Client: My target is a glycolipid transfer protein domain-containing protein from Mamiellales, possibly just one domain of it: MSVLPPIIDSLPEAESPDGDVLSEPFLATCRLVLPVFDRLGVAFAPAKSDVSGNIERLAKRAGAHPKLFDICLEEVAAGTQASNSGCCKGLLWLKRFLEFTMALLRALEEEPRTRAMKDCANDAYARCLKPYHGWISSSAFSVVMSFPPSRRDFVNSLGGEGAYGDIGRLTAGFGPVLAKIHQFLVDNGLDDPTKV

My starting design is an 83-residue minibinder: SEEDIRYLRELSEKVVEMLENGDSEEDVEKELMKMIDYLKEVLKRREEDDDDEDSEEEYEKLAKFAAKALWLAVVIYDIYHNN

Backbone model:
């Protein structure tokens, strides 16, 4: 029933003992995040679709590359990393939407836990996605932000009162992985700020 | 209201028609913005008019139009910037 524990339980497998992000386990963890987008409501269906599509794009290469970053480095070596349909862009946007999800959950978890859902979502959007959206995309998203459920309904849909403890564990576990992915993208010139 | 839903449908269908006709990105974006702006106006009236007649069914339809607007923004970008 609880949405968050499966994600938390899968996170340790996403990294090797040496700290490498592992393609198939990481993508399996990402798939477990997709139900969180379902709980945001039907207006967020395009965001879920984008996340799902980027997961599957990377998954097509995961069998050939057990380490996630090697998928992207193959594109760099071939000179195709700038392709909007490629895996480097796929990882970049997957990371950005995961960062949005973690920021939203953390904003809801922050004491005194009274901020309205809309405010938490808008803050997460402004920090994680808005810098990379052009005026049409940001305008459309501003309307989408009118339709998430209330804080109470959303937190209940994740697992009720125990969800806040789960949020803490999830963001503590996922945050470092996302930071590692971010640093990889920056180090390789892949953190493309171009607005969509 | 039923009138608002009908008009939103017409606006969204016009955007699709313009994409199919190969209209300029600027013209398609202007039409999508008409849909987005109208949707915002409907939501504002709904908030100000605390009237009993708005239903959960209407709210769900409006949410689906918000999703469609976002989807159309993605499609516009893909058509004019990806290939």
């Amino acid at each position: 029933m609880s949405v968050l524990p499966p994600i938390i339980d899968s996170l340790p497998e996403a990294e090797s003992p040496d700290g490498d992000v592992l393609s198939e386990p990481f993508l399996a963890t990402c798939r477990l995040v997709l139900p969180v987008f379902d709980r945001l409501g039907v207006a967020f269906a395009p965001a879920k679709s984008d996340v799902s599509g980027n997961i599957e794009r990377l998954a097509k290469r995961a069998g050939a590359h057990p380490k996630l970053f090697d998928i992207c480095l193959e594109e760099v070596a071939a000179g195709t990393q700038a392709s909007n349909s490629g895996c480097c862009k796929g990882l970049l946007w997957l990371k950005r939407f995961l960062e949005f999800t973690m920021a939203l959950l953390r904003a809801l978890e922050e004491e005194p836990r009274t901020r309205a859902m809309k405010d938490c979502a808008n803050d997460a959007y402004a920090r994680c996605l808005k810098p990379y959206h052009g005026w049409i995309s940001s305008s459309a998203f501003s309307v989408v932000m009118s339709f998430p459920p209330s804080r109470r309904d959303f937190v209940n849909s994740l697992g009720g009162e125990g969800a806040y403890g789960d949020i803490g564990r999830l963001t503590a576990g996922f945050g470092p992985v996302l930071a590692k992915i971010h640093q990889f993208l920056v180090d390789n010139g892949l953190d493309d700020p171009t607005k969509v | 209201s039923e009138e608002d839903i009908r008009y939103l449908r017409e606006l969204s269908e016009k955007v699709v028609e313009m994409l199919e006709n190969g209209d300029s990105e600027e013209d398609v974006e202007k039409e999508l913005m008409k849909m987005i702006d109208y949707l915002k106006e409907v939501l504002k009236r709904r908030e100000e008019d605390d009237d009993d007649e708005d239903s959960e069914e209407e709210y769900e339809k409006l949410a689906k139009f918000a999703a469609k607007a976002l989807w159309l923004a993605v499609v516009i970008y893909d058509i004019y910037h990806n290939n």

Where do they meet?

Consultant: The binder's second and third helices lie against a largely hydrophobic helical stretch of the target, from W135 to F147. Its third helix also reaches target V42, A43, P46 and V196, and its tail meets target N84. All the structures and binding effects I describe are computed predictions, not laboratory measurements. Each design makes swaps in the template, meaning the best binder so far.

Client: In the binder's second helix, L43 packs against target F147. Would you keep L43D or drop it?

Consultant: Drop it; predicted binding suffers badly. No reliable pose emerges. Aspartate is shorter than leucine and charged, so it probably covers the aromatic ring poorly and resists leaving water.

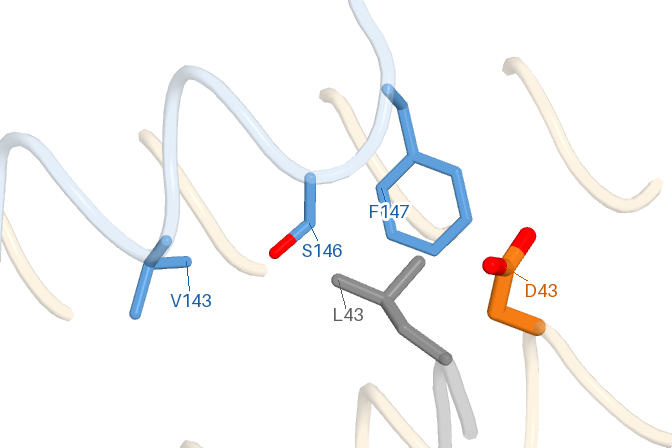
Binder swap L43D beside target V143, S146 and F147, with the old side chain gray, the new one orange and target residues blue. In every panel, a dashed line is a polar contact in that particular model; some don't hold up in repeat predictions, and the text doesn't count them.

Client: Categorise L32F/I36V/H81Y. In the second helix, L32 grazes target I136 and I36 rests on target S139 and A140; in the third, H81 brushes target N84.

Consultant: Strongly affinity-reducing, by prediction. The complex cannot be placed with confidence. Valine may leave a gap, or the larger rings may crowd their neighbours, but I can't separate the swaps.

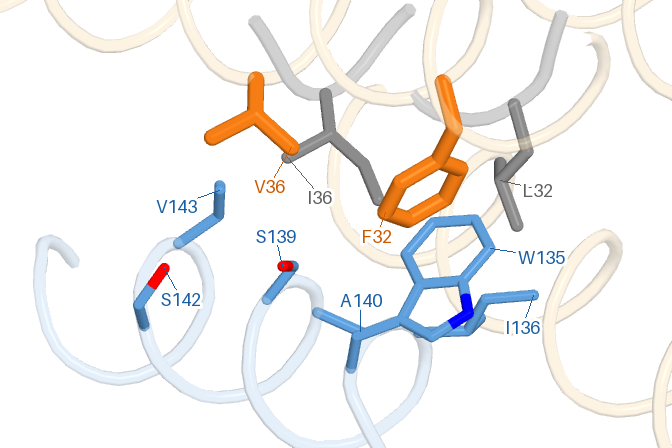
Binder swaps I36V and L32F near target I136, S139 and A140.

Client: Is K40F/Y59S/L62Y predicted to bind more or less avidly than the template? Second-helix K40 hydrogen-bonds to target S142 and touches target V143. Third-helix Y59 and L62 flank target F147, and Y59 hydrogen-bonds to the target's S146 backbone.

Consultant: Far less avidly, the prediction says. There is no trustworthy pose. Serine gives up a ring beside target F147 while the other swaps add rings, and any of them could upset the fit.

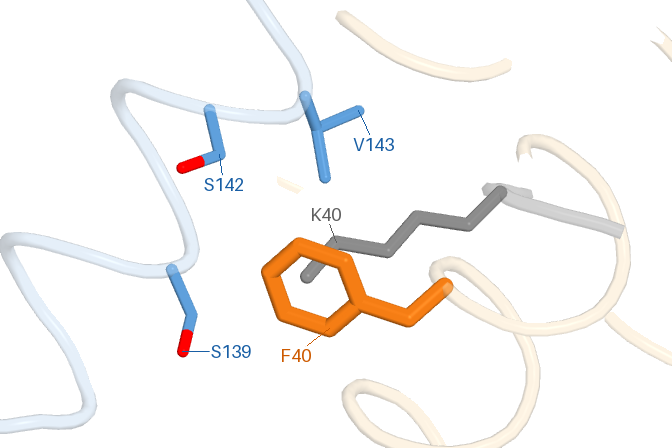
Binder swap K40F near target S139, S142 and V143.

Client: A67, in the third helix, sits against target A43 and P46. Would A67F disrupt binding?

Consultant: Yes, predicted binding is severely disrupted. No dependable arrangement appears. Alanine lets a helix approach closely, and a phenyl ring probably has no room here.

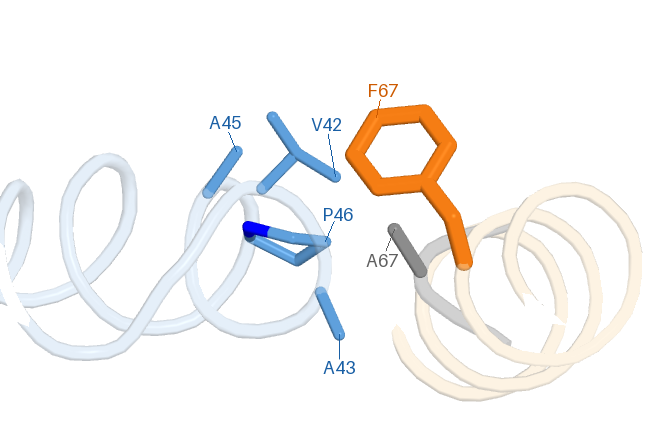
Binder swap A67F beside target V42, A43 and P46.

Client: I'm planning H81Q, at the histidine that only just reaches target N84. What happens to binding?

Consultant: Predicted binding decreases sharply. Q81 gains a backbone hydrogen bond with target N84, and binder L32 settles onto target I136. Meanwhile binder M33 loses target I136, and binder K40 loses its bond to target S142. That suggests a shift across the interface, though the contacts don't explain so large a drop.

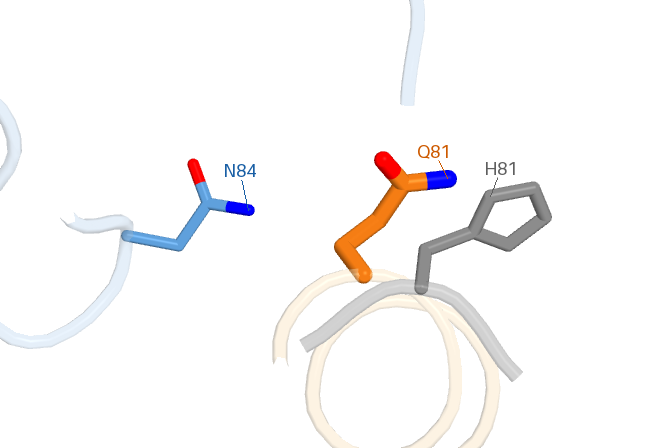
Binder swap H81Q beside target N84.

Client: Y77, late in the third helix, leans on target V196. In which direction does Y77I push binding?

Consultant: Nowhere much; predicted binding stays put, and so does the template. I77 still meets target V196, and binder L32 picks up target I136. A nonpolar side chain seems sufficient here, without tyrosine's ring or hydroxyl.

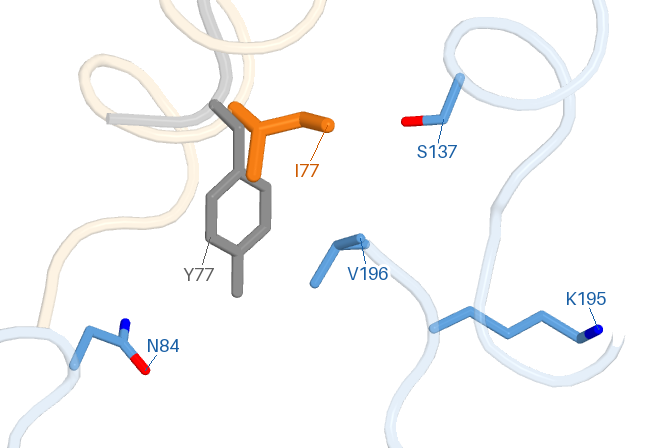
Binder swap Y77I near target N84, K195 and V196.

Client: M33, in the second helix, spans target W135, I136 and S139. Keep M33N or drop it?

Consultant: Drop it; modelled binding falls a long way. N33 retains only target W135. Methionine's long, flexible, nonpolar chain probably covers this patch in a way a short amide cannot.

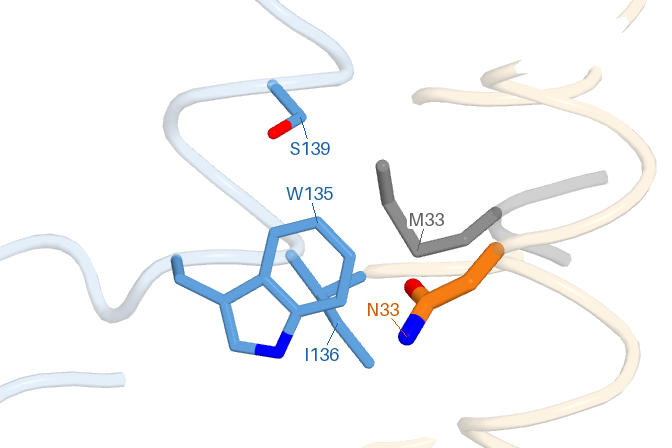
Binder swap M33N beside target W135, I136 and S139.

Client: A63, in the third helix, touches target F147. How would you categorise A63Q?

Consultant: Affinity-neutral in the prediction, so the template keeps alanine. Q63 holds on to target F147 and adds a hydrogen bond to the target's V42 backbone. That bond may only repay the cost of taking the amide out of water.

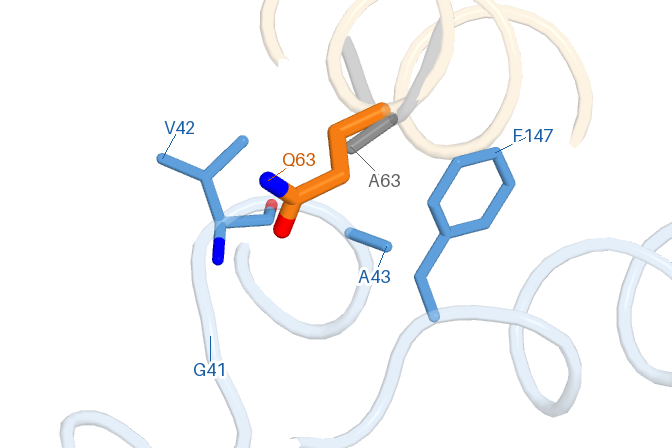
Binder swap A63Q near target V42, A43 and F147.

Client: Y59, L62 and A63 all contact target F147, with Y59 also bonded to the target's S146 backbone. Is Y59D/L62W/A63F expected to bind more or less avidly?

Consultant: Much less avidly, as modelled. No convincing complex forms. A charge and two bulky rings arrive together around target F147, so poor solvation and crowding are both plausible.

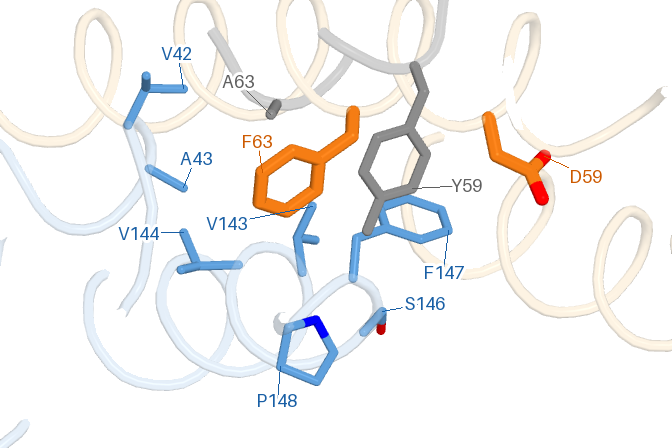
Binder swaps A63F and Y59D near target V42, S146 and F147.

Client: E29, in the second helix, lies against target I136. Would E29Y disrupt binding?

Consultant: Yes, a heavy loss is predicted. The pose becomes uncertain. Glutamate may offer its carbon stem to the isoleucine while keeping its charge in water, which a rigid ring cannot copy.

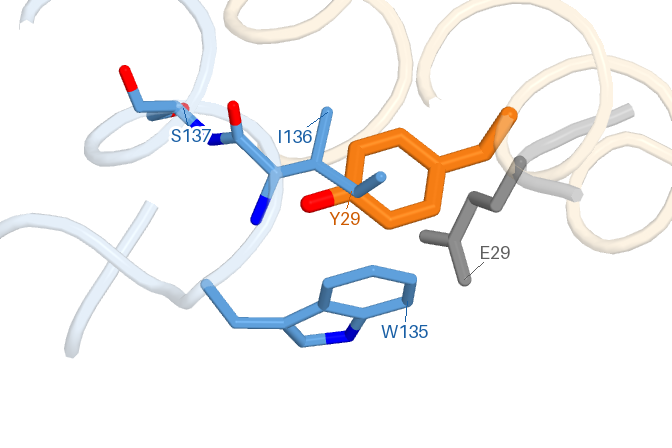
Binder swap E29Y laid onto the template's pose, near target W135, I136 and S137.

Client: What happens with E29D/K40I/A69L? E29 touches target I136, K40 meets target S142 and V143, and third-helix A69 barely reaches target A140.

Consultant: Expected binding decreases steeply. No pose is credible. Aspartate shortens the stem, isoleucine cannot make lysine's hydrogen bond, and leucine adds bulk; which matters most is unresolved.

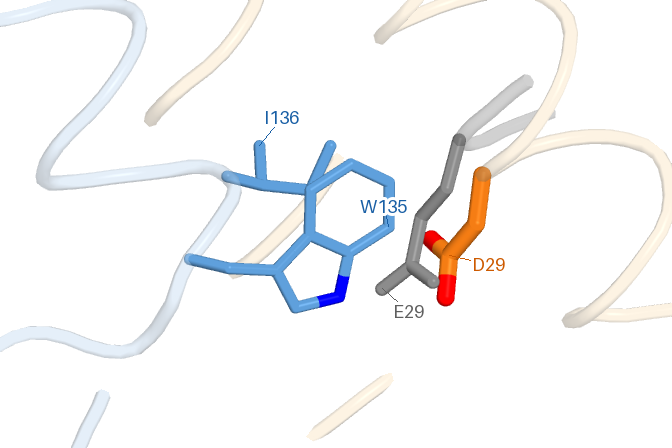
Binder swap E29D laid onto the template's pose, near target W135 and I136.

Client: I36 packs against target S139 and A140. Which way does I36E push binding?

Consultant: Far downward, by prediction. The binder finds no reliable placement. This looks like a snug nonpolar contact, where a carboxylate would lose water without gaining a charged partner.

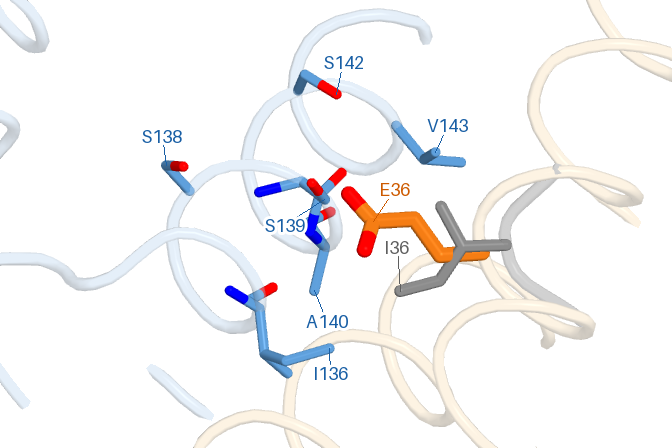
Binder swap I36E laid onto the template's pose, near target S139, A140 and V143.

Client: Would you keep L62E/L70Q/Y77W? L62 meets target F147, Y77 meets target V196, and third-helix L70 nestles among target P46, A140, F141 and V144.

Consultant: Drop it; computed binding is far weaker. I have no dependable pose to inspect. Putting polar groups on two hydrophobic patches is a likely cause, although the tryptophan could contribute.

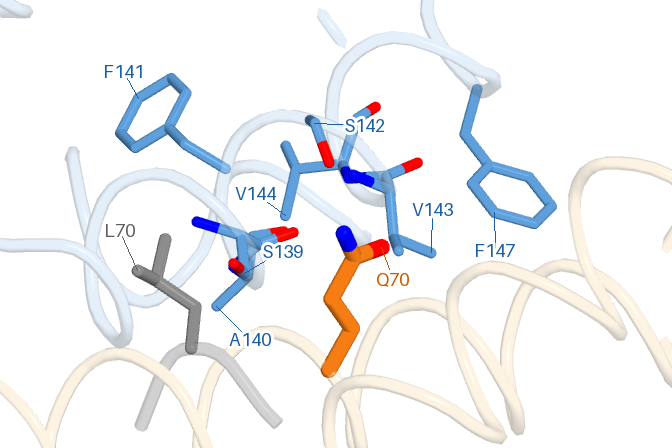
Binder swap L70Q laid onto the template's pose, near target A140, F141 and V144.

Client: Categorise A63Y, at the alanine beside target F147.

Consultant: Markedly affinity-reducing, as predicted. Its placement is unresolved. Since glutamine is tolerated here, the likely problem is the ring's width and rigidity rather than length or polarity.

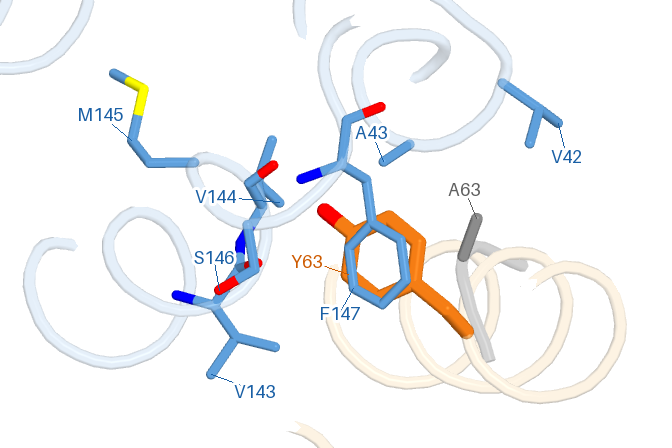
Binder swap A63Y laid onto the template's pose, near target V42, A43 and F147.

Client: K64, in the third helix, rests on target V42. Is K64E predicted to bind more or less avidly?

Consultant: More avidly in the prediction, and it becomes the template. E64 touches target V42 just as lysine does, so the contacts don't explain the gain. The reversed charge may suit its surroundings better, but that is conjecture.

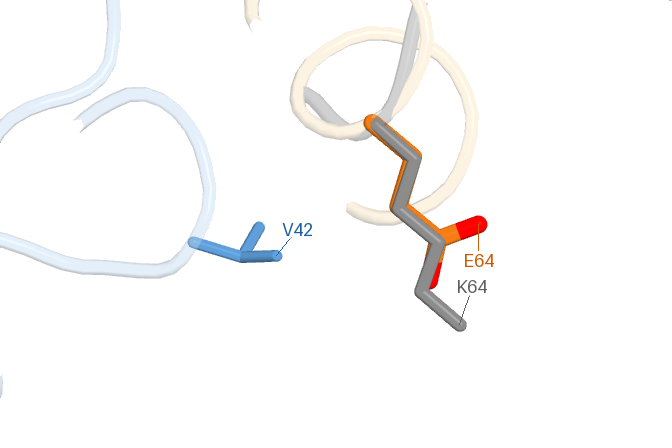
Binder swap K64E beside target V42.

Client: Would L39I/A63L/L70W disrupt binding? Second-helix L39 touches target V143, A63 touches target F147, and L70 sits among target P46, A140, F141 and V144.

Consultant: Yes, modelled binding is greatly weakened. I39 keeps its contact and L63 adds target V42, but W70 loses target A140. Binder Y59 also loses its bond to the target's S146 backbone, and binder E64 leaves target V42. Added bulk may displace the third helix, though no single swap can be blamed.

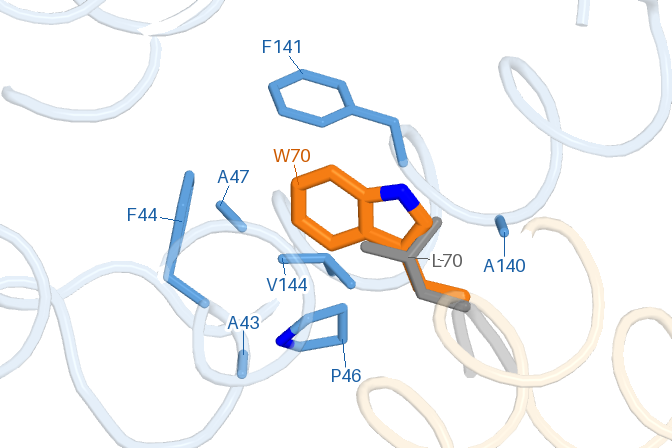
Binder swap L70W near target P46, A140, F141 and V144.

Client: What happens if I introduce Y59W/L70V/W71Q? Y59 engages target F147 and the S146 backbone, L70 meets target P46, A140, F141 and V144, and neighbouring W71 covers target P46 and S49.

Consultant: Predicted binding increases, making this the template. W59 packs on target F147 without the hydrogen bond. V70 keeps all its partners except target V144, and Q71 retains only target P46. Binder K40 loses its bond to target S142, and binder A66 leaves target V143. The shorter contact list doesn't explain the gain. A broader ring at 59 and less bulk at 70 and 71 may seat the helix better, but the credit belongs to the set.

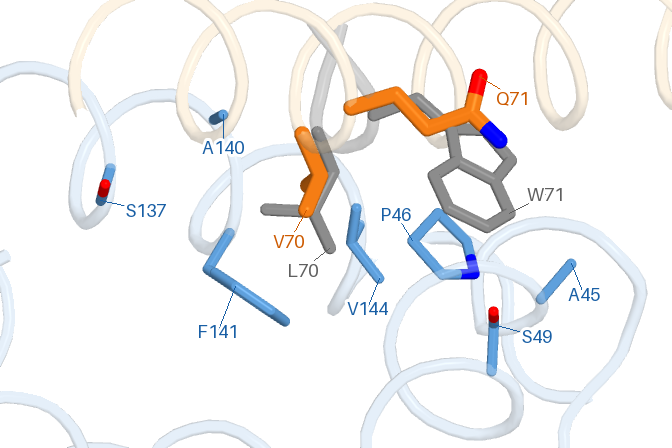
Binder swaps L70V and W71Q near target P46, S49, A140 and F141.

Client: In which direction does I36F push binding, given that I36 rests on target S139 and A140?

Consultant: Steeply downward, as computed. F36 keeps only target A140, while binder K40 now packs against and hydrogen-bonds to target S139. Binder A66 loses target V144, and binder Q71 loses target P46. The ring probably tilts the binder, suggesting that shape matters here as well as hydrophobicity.

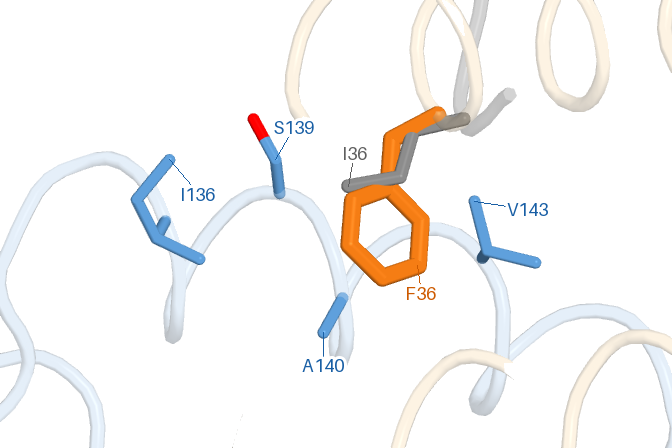
Binder swap I36F near target I136, S139, A140 and V143.

Client: Which design comes out best overall?

Consultant: The one carrying Y59W/K64E/L70V/W71Q, which has a confidently modelled interface and is predicted to bind better than the start: SEEDIRYLRELSEKVVEMLENGDSEEDVEKELMKMIDYLKEVLKRREEDDDDEDSEEEWEKLAEFAAKAVQLAVVIYDIYHNN

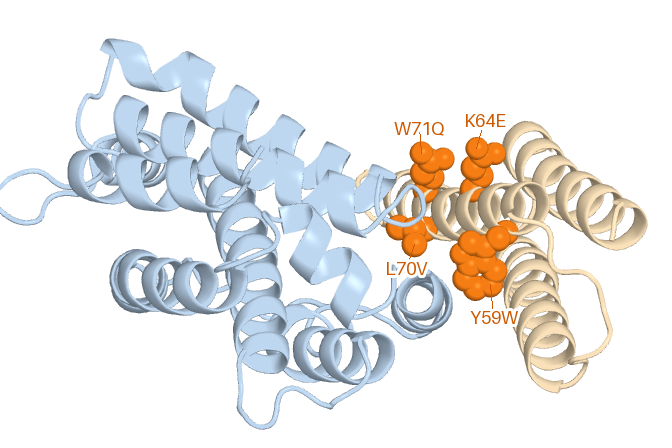
The final complex, with the target pale blue, the binder pale orange and side chains that differ from the start as orange spheres.

Client: So what does this target want from a binder?

Consultant: The predictions favor closely fitted nonpolar cover along its W135 to F147 stretch. On the binder's second helix, that means long, flexible M33, branched I36, and leucines at 39 and 43, with E29 beside target I136. On the third, W59, L62, A63 and A66 surround target F147, small A67 sits against target A43 and P46, and V70 meets target P46, A140 and F141.

They also favor glutamate at binder position 64, and W59, V70 and Q71 as a group. Binder position 77 accepts isoleucine and 63 accepts glutamine, without predicted gain, while histidine is preferred to glutamine at 81.

They argue against acids at binder positions 36 and 43, a short polar residue at 33, and aromatic rings at 29, 36, 63 and 67. Extra hydrogen bonds alone bring no predicted advantage in these designs; fit appears to count for more.